Researcher: Which surface does this nanobody cover on the small subunit of Paraburkholderia acetolactate synthase?

The target is: MPENDRFRHQLQVTFTSDNEDAYASLERVTGCARRTGVELMSLRITRRGFHCHAWLRVGSDSRAAIDLLSNRLSAVIGLDDLLCCSDDVRVDSVD

The starting nanobody is: EVQLVESGGGLVQAGGSLRLSCVASGISMSGSVLAWYRQPPGNERDWVATILGNATSHADSVKGRFTVSRDNAKNTLYLQMNSLEPEDTATYYCWDFQKDIWGQGTLVTVSS

The two are predicted to dock like this:
């Protein structure tokens, strides 16, 4: 069974924060994702030197939910280095 | 297996330019979060720039001078470094965040 293709629409999110801000930044990003109703597919956070890097992938069968999350994340205070990249997974040819 | 190899470092005068390359094998860069780090002599590795898709972010110390980019057809990550200063002297590493894989580094020395 495919393990990573449950959702038609996906969003990758990455951000870089100072180490002292890592928990707050993670809470804000994951909180936004949870409140939007998207499904968490993967999450990784790693400390390197003076910074933390986080990456997550979320999915939804609703494109509107993905777009809403992307818009909400752009408004998160203190996350100037946040990047998003949306992906659409083609699940069949009838579209 | 996944491998990252940096190149393009060398000795350059202050105010000069260099372009670093990081060639990946065993992964596709189009799906990766890739970053450049640098390690000045005797110091910790420090973040320089990150790329995801077409979006990029740069540390404040290099904004306006350095530009990260990629060429998916060549599976290569680039760092264009302009207006180099002696403080940019470091070993530069590329990093694939999702796989936690580093290259071996390329040395950049900026002389006044």
């Amino acid at each position: 069974m495919p393990e990573n293709d449950r959702f038609r629409h996906q969003l990758q999110v990455t951000f870089t924060s100072d180490n002292e801000d890592a928990y707050a930044s993670l809470e804000r990003v994951t909180g936004c994702a949870r409140r939007t109703g998207v499904e968490l597919m993967s999450l990784r956070i790693t400390r390197r030197g003076f910074h933390c890097h986080a990456w997550l992938r979320v999915g939804s069968d609703s494109r509107a939910a993905i777009d809403l999350l992307s818009n909400r994340l752009s408004a998160v205070i203190g996350l100037d280095d946040l990047l998003c990249c949306s992906d659409d997974v083609r699940v069949d040819s009838v579209d | 297996e996944v491998q990252l190899v940096e190149s393009g470092g060398g000795l350059v005068q202050a105010g000069g330019s260099l372009r670093l390359s990081c060639v990946a094998s065993g992964i596709s860069m189009s799906g990766s979060v890739l970053a450049w780090y640098r390690q000045p002599p005797g110091n910790e590795r420090d973040w320089v720039a990150t790329i995801l898709g077409n979006a990029t972010s740069h540390a404040d110390s290099v904004k306006g001078r350095f530009t990260v980019s990629r060429d998916n057809a060549k599976n290569t990550l680039y760092l264009q470094m302009n207006s180099l200063e002696p403080e940019d002297t470091a070993t530069y590493y590329c990093w694939d965040f999702q796989k936690d894989i580093w290259g071996q580094g390329t040395l950049v020395t900026v002389s006044s």

Modeller: It covers a face of beta strands and adjoining loops, using framework residues as well as its CDR loops. Numbering is sequential along each chain, not an antibody scheme. All structures and binding changes here are computed, not measured. Each step alters the parent, the best nanobody so far.

Researcher: Should Gly31 to Lys in CDR1 with Ser57 to Ala in CDR2 be avoided?

Modeller: On this parent, yes; predicted binding drops. Lys31 only grazes target Gln12, as glycine does. Ala57 stays against target Asp81 and Leu83 but has no hydroxyl to hydrogen-bond with Asp81. Framework Tyr37 also loses its bond to target His53, and either loss may matter.

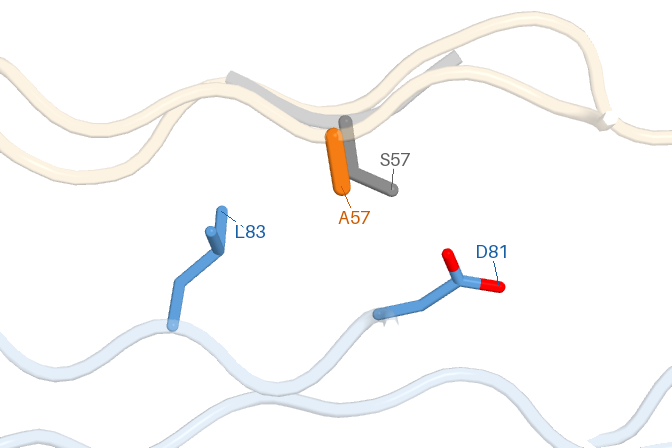
Ser57 to Ala near target Asp81 and Leu83, with the old side chain gray, the new orange and target residues blue. The close-ups each come from a single predicted structure, whose polar contacts are dashed; the text follows the consensus of the predictions, so the two can differ.

Researcher: What do Thr50 to Arg in CDR2 and Phe97 to Gly in CDR3 do to complex formation?

Modeller: It is predicted to be strongly disfavoured, with no reliable pose. Glycine removes a ring lying across target Arg44, Thr46, His53, Ala54 and Trp55, while arginine may crowd the space beside target Leu83.

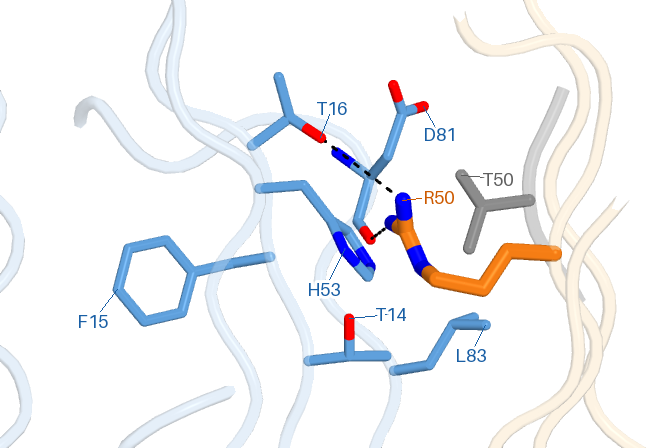
Thr50 to Arg near target Thr16, His53 and Leu83.

Researcher: Is Ile51 to Phe with Gly53 to Ala, both in CDR2, worth pursuing?

Modeller: No, it is predicted to bind worse. Phe51 remains marginal and Ala53 gains contact with target Cys85, but the binder's Trp95 leaves target Arg48. The local contacts offer no clear explanation.

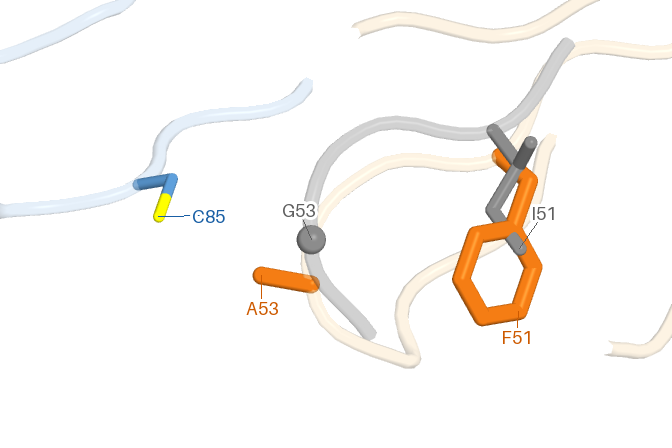
Gly53 to Ala and Ile51 to Phe, with target Cys85.

Researcher: Would Thr50 to Leu, Ile51 to Phe, Leu52 to Tyr and Thr56 to Asp make the binder better?

Modeller: Probably not; the prediction is far worse, and the placement uncertain. Of these CDR2 residues, only Leu52 is well seated in the parent, against target Gln12, Thr14, Leu83 and Cys85. Tyrosine may fit poorly there, though the other changes could contribute.

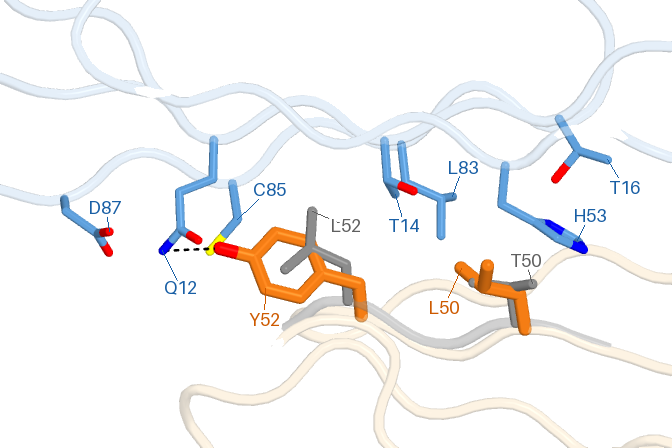
Leu52 to Tyr and Thr50 to Leu near target Thr14, Leu83 and Cys85.

Researcher: Do Gly31 to Glu, Val33 to Ala, Leu52 to Ile and Ser57 to Gly improve on the parent?

Modeller: No, they are a predicted setback. Ile52 keeps leucine's partners, but Ala33 withdraws from target Thr14 and Trp55, Gly57 loses target Asp81, and Glu31 only brushes the surface. Thinner packing probably contributes.

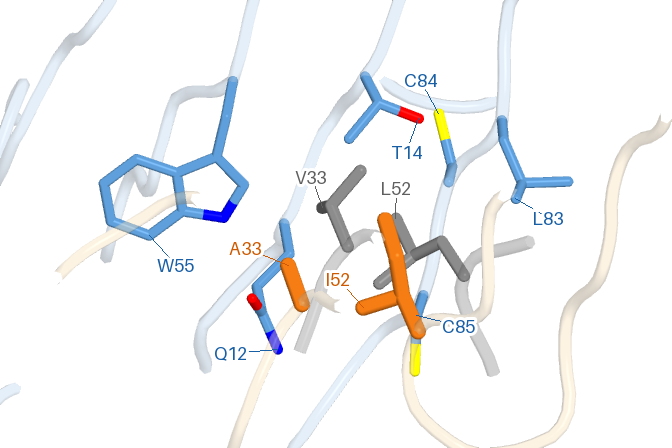
Leu52 to Ile and Val33 to Ala near target Gln12, Thr14 and Trp55.

Researcher: Tell me plainly whether Ser57 to Asp with Phe97 to Lys helps or harms.

Modeller: It harms predicted binding severely, leaving no trustworthy pose. Asp57 would face the like charge of target Asp81, and Lys97 would put a positive charge on an aromatic patch beside target Arg44. Either could be responsible.

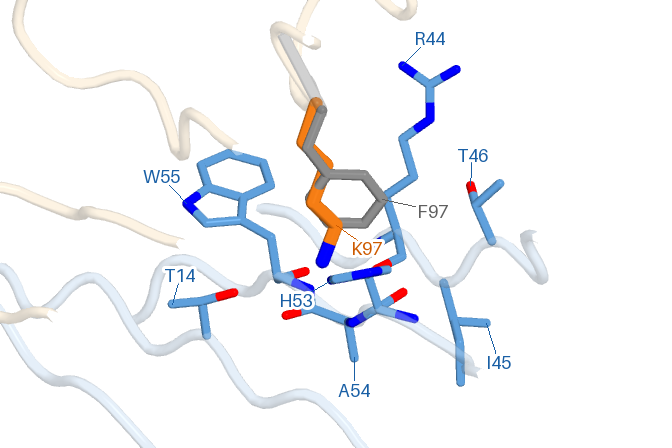
Phe97 to Lys, laid onto the parent's pose, near target Arg44, His53 and Trp55.

Researcher: Should Thr50 to Val, Ser57 to His, Trp95 to Tyr and Phe97 to Glu be avoided?

Modeller: As a set, yes; predicted binding falls sharply and no convincing complex forms. In the parent, Trp95 and Phe97 cover target Thr46 and His53 together. Shrinking one and charging the other plausibly breaks up that packing.

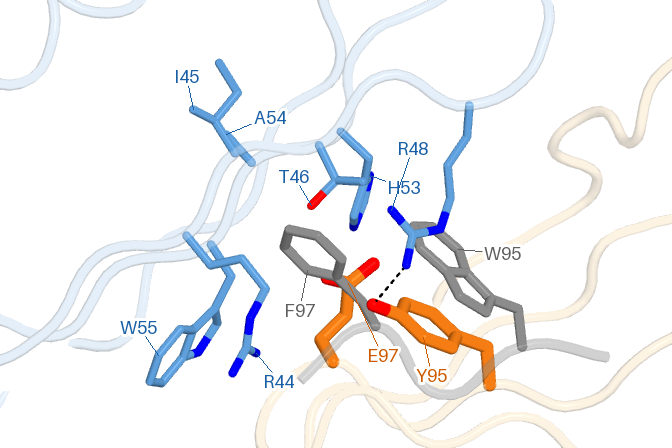
Phe97 to Glu and Trp95 to Tyr near target Thr46, Arg48, His53 and Trp55.

Researcher: What is the forecast for Phe97 to Val with Gln98 to Glu in CDR3?

Modeller: Complex formation is predicted to be favoured, so this becomes the parent. Val97 covers less than phenylalanine but keeps target His53 and Trp55, and its backbone bonds to target Arg44. Glu98 retains glutamine's contacts and adds a salt bridge to target Arg57. The new polar links may outweigh the lost packing.

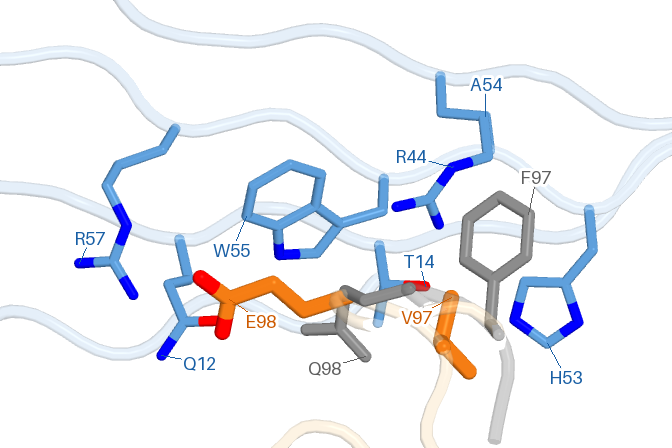
Phe97 to Val and Gln98 to Glu near target Arg44, Trp55 and Arg57.

Researcher: Is Val33 to Arg with Ile51 to Trp worth pursuing?

Modeller: No, it is expected to bind far worse and has no dependable pose. Val33 sits against target Thr14 and Trp55, where a long, charged side chain may not fit. Tryptophan's bulk could also disturb CDR2.

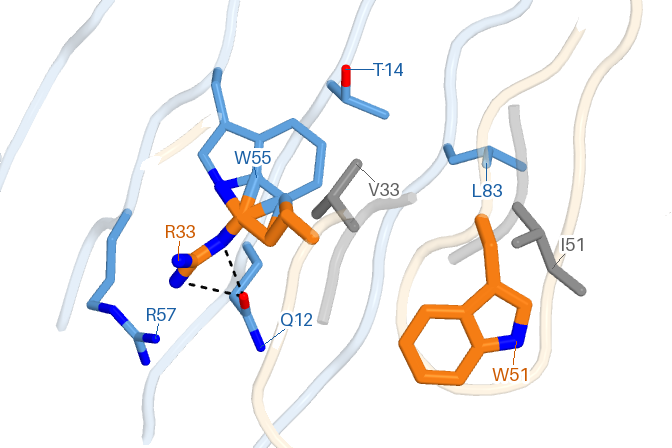
Val33 to Arg and Ile51 to Trp near target Thr14, Trp55 and Leu83.

Researcher: Would Val33 to Ala with Ala55 to Lys in CDR2 make the binder better?

Modeller: Probably, yes; the prediction improves and both carry forward. Ala33 keeps target Thr14 but releases Trp55. Lys55 trades alanine's packing on target Leu83 for light contact with Leu83 and Cys84, while the binder's Tyr37 regains packing on target His53. These shifts do not readily explain the gain.

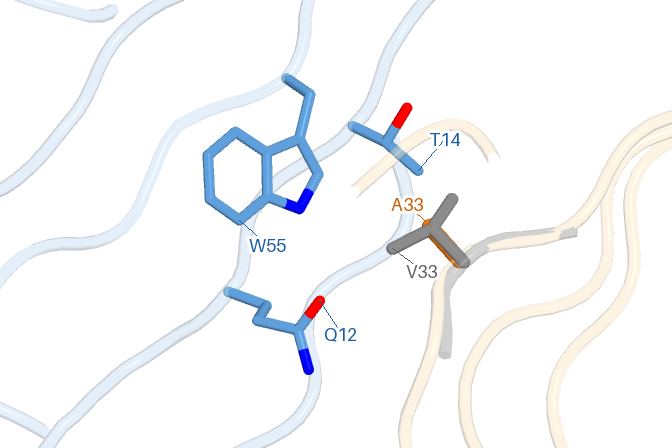
Val33 to Ala near target Gln12, Thr14 and Trp55.

Researcher: Do Gly31 to Lys, Ser57 to Ala, His58 to Tyr and Val97 to Leu improve on the parent?

Modeller: Yes, a predicted improvement, and all are kept. The longer Leu97 reaches target Thr14 while holding valine's contacts, a plausible source of the gain. Lys31 keeps a backbone bond to target Gln12, and Tyr58 has no steady contact. Ser57 already lacks its bond to target Asp81 in this parent, so alanine may cost less than in the first step.

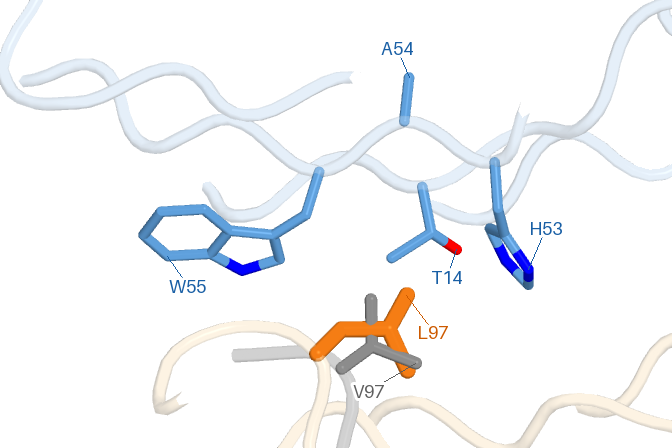
Val97 to Leu near target Thr14, His53 and Trp55.

Researcher: Plainly, does Ala57 to Arg with Trp95 to Tyr help or harm?

Modeller: It does great harm in the prediction. Arg57 keeps alanine's contacts and bonds to the backbone of target Leu82. Tyr95 hydrogen-bonds to target Arg48 but gives up tryptophan's packing on Arg48 and His53. The new bonds seem a poor substitute for that broad ring.

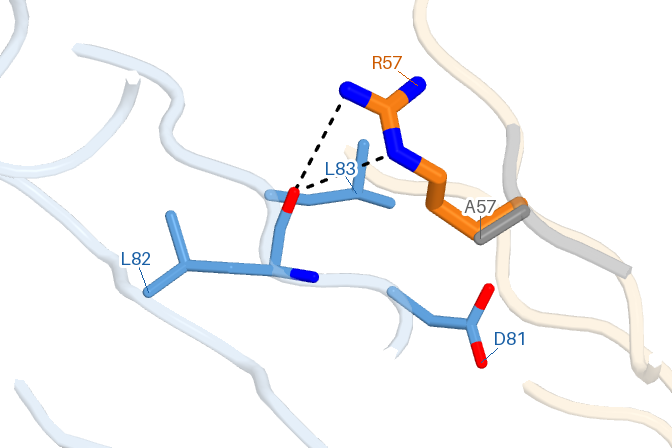
Ala57 to Arg near target Asp81, Leu82 and Leu83.

Researcher: Should Lys31 to Gly, Asn54 to Asp, Leu97 to Val and Glu98 to Gln be avoided?

Modeller: Yes, predicted binding drops. Gly31 keeps its backbone bond, and position 54 stays clear of the target. The likelier costs lie in CDR3: Val97 loses target Thr14 and Trp55, and neutral Gln98 cannot form the salt bridge to target Arg57.

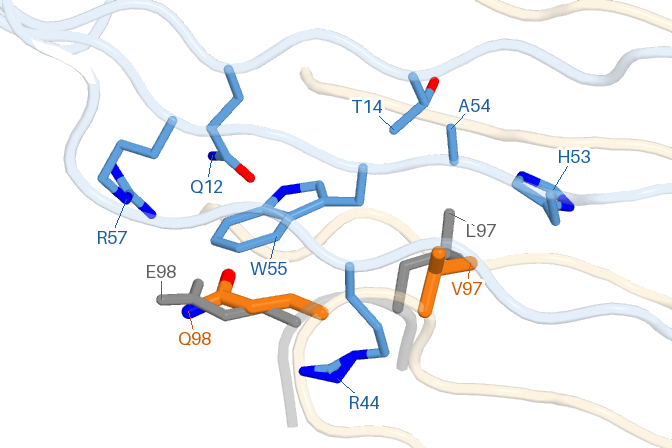
Glu98 to Gln and Leu97 to Val near target Thr14, Trp55 and Arg57.

Researcher: How do Lys31 to His, Ala33 to Gly, Thr50 to Ile and Leu97 to Phe affect complex formation?

Modeller: They are predicted to leave it about the same, so the parent stays. Phe97 matches leucine's contacts, while positions 31, 33 and 50 loosen theirs. New framework bonds to the backbone of target Gly49 may offset losses, including the binder's Asp100 salt bridge to target Arg48.

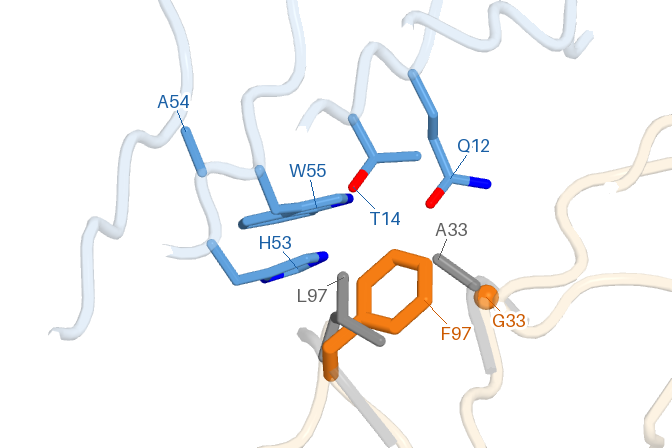
Leu97 to Phe and Ala33 to Gly near target Thr14, His53 and Trp55.

Researcher: Is a variant with Lys31 to Gly, Leu97 to Val, Glu98 to Gln and Lys99 to Tyr worth pursuing?

Modeller: No, its modelled binding is worse. Tyr99, like lysine, only skims target Arg44. Val97 holds target Trp55 this time, but contact with target Thr14 and the bridge to target Arg57 disappear again, suggesting that at least one matters.

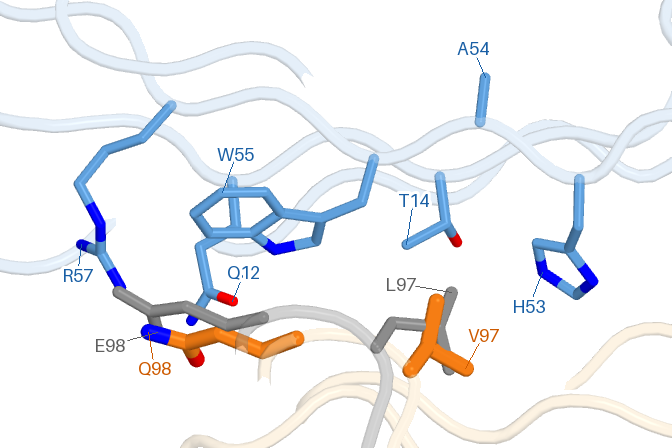
Leu97 to Val and Glu98 to Gln near target Thr14, Trp55 and Arg57.

Researcher: Would Leu52 to Phe, Gly53 to Val, Thr56 to Ser and Asp100 to Glu make the binder better?

Modeller: Probably not; it looks far worse in the model. Phe52 exchanges target Cys84 for Thr14, and Val53 meets target Cys85. Glu100 bridges only target Arg44, whereas aspartate also holds Arg48. Leu97 loses packing too, so added CDR2 bulk may be shifting the fit.

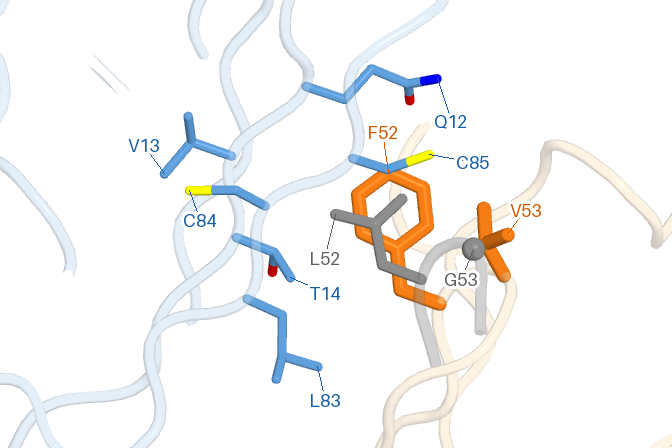
Leu52 to Phe and Gly53 to Val near target Thr14, Leu83 and Cys85.

Researcher: Does Thr50 to Tyr with Lys55 to Arg improve on the parent?

Modeller: No, it is a large predicted setback. Tyr50 extends beyond target Leu83 to Thr14, Thr16 and His53, and bonds to the Asp81 backbone. Arg55 rests on target Leu83 but loses the bond that Lys55 makes in this parent to the target's Cys84 backbone. That loss or crowding may outweigh the extra contacts.

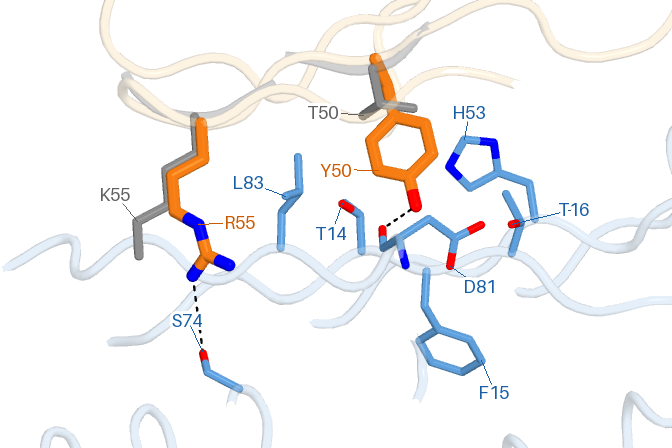
Thr50 to Tyr and Lys55 to Arg near target Thr16, His53, Asp81 and Leu83.

Researcher: Does Leu52 to Pro with Asp100 to Met help or harm?

Modeller: It harms predicted binding greatly. Pro52 touches target Thr14 and Leu83 but loses Gln12, Cys84 and Cys85. Uncharged Met100 forfeits the salt bridges to target Arg44 and Arg48. Both losses probably count.

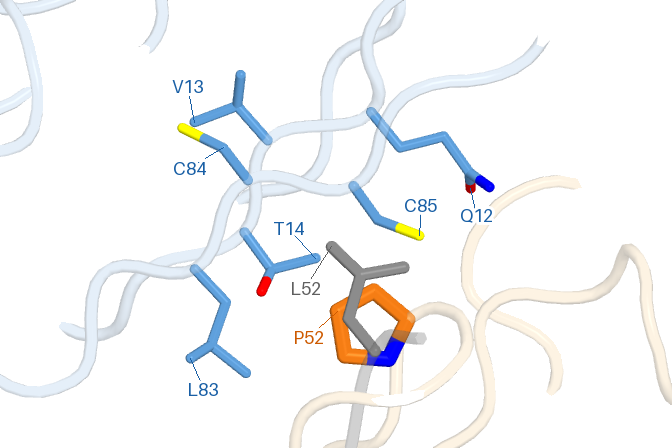
Leu52 to Pro near target Gln12, Thr14, Leu83 and Cys85.

Researcher: Which design is best overall?

Modeller: The one from step eleven, carrying Lys31, Ala33, Lys55, Ala57, Tyr58, Leu97 and Glu98. It is predicted to bind far better than the start, with a confidently modelled interface.

Its sequence is: EVQLVESGGGLVQAGGSLRLSCVASGISMSKSALAWYRQPPGNERDWVATILGNKTAYADSVKGRFTVSRDNAKNTLYLQMNSLEPEDTATYYCWDLEKDIWGQGTLVTVSS

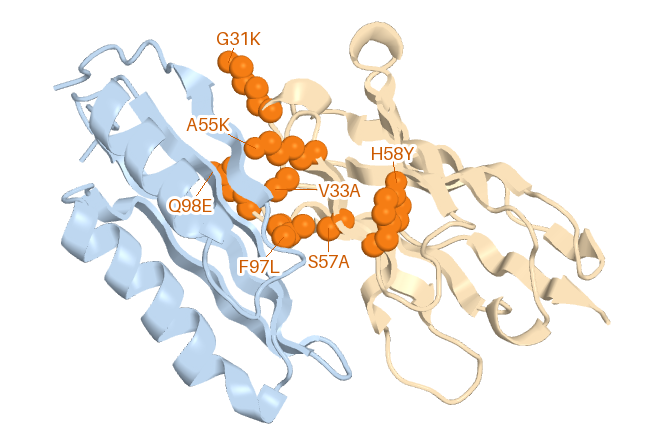
The final complex, with the target pale blue, the binder pale orange and side chains that differ from the start as orange spheres.

Researcher: What does this target want from a binder?

Modeller: The predictions favour hydrophobic packing bordered by acidic residues, though no change is tested alone. Position 97 suits leucine or phenylalanine against target Thr14, His53 and Trp55. Binder Trp95 and Tyr37 cover target Arg48 and His53, while Glu98 pairs with target Arg57, and Asp100 with target Arg44 and Arg48. In CDR2, the favoured residues are Leu52 against target Leu83 and Cys85, Lys55 by the target's Cys84 backbone, and something small at 57.

The predictions discourage glycine or charge at 97, tyrosine at 95, aromatics or proline at 52, arginine at 33, arginine or tyrosine at 50, and replacing Glu98 or Asp100.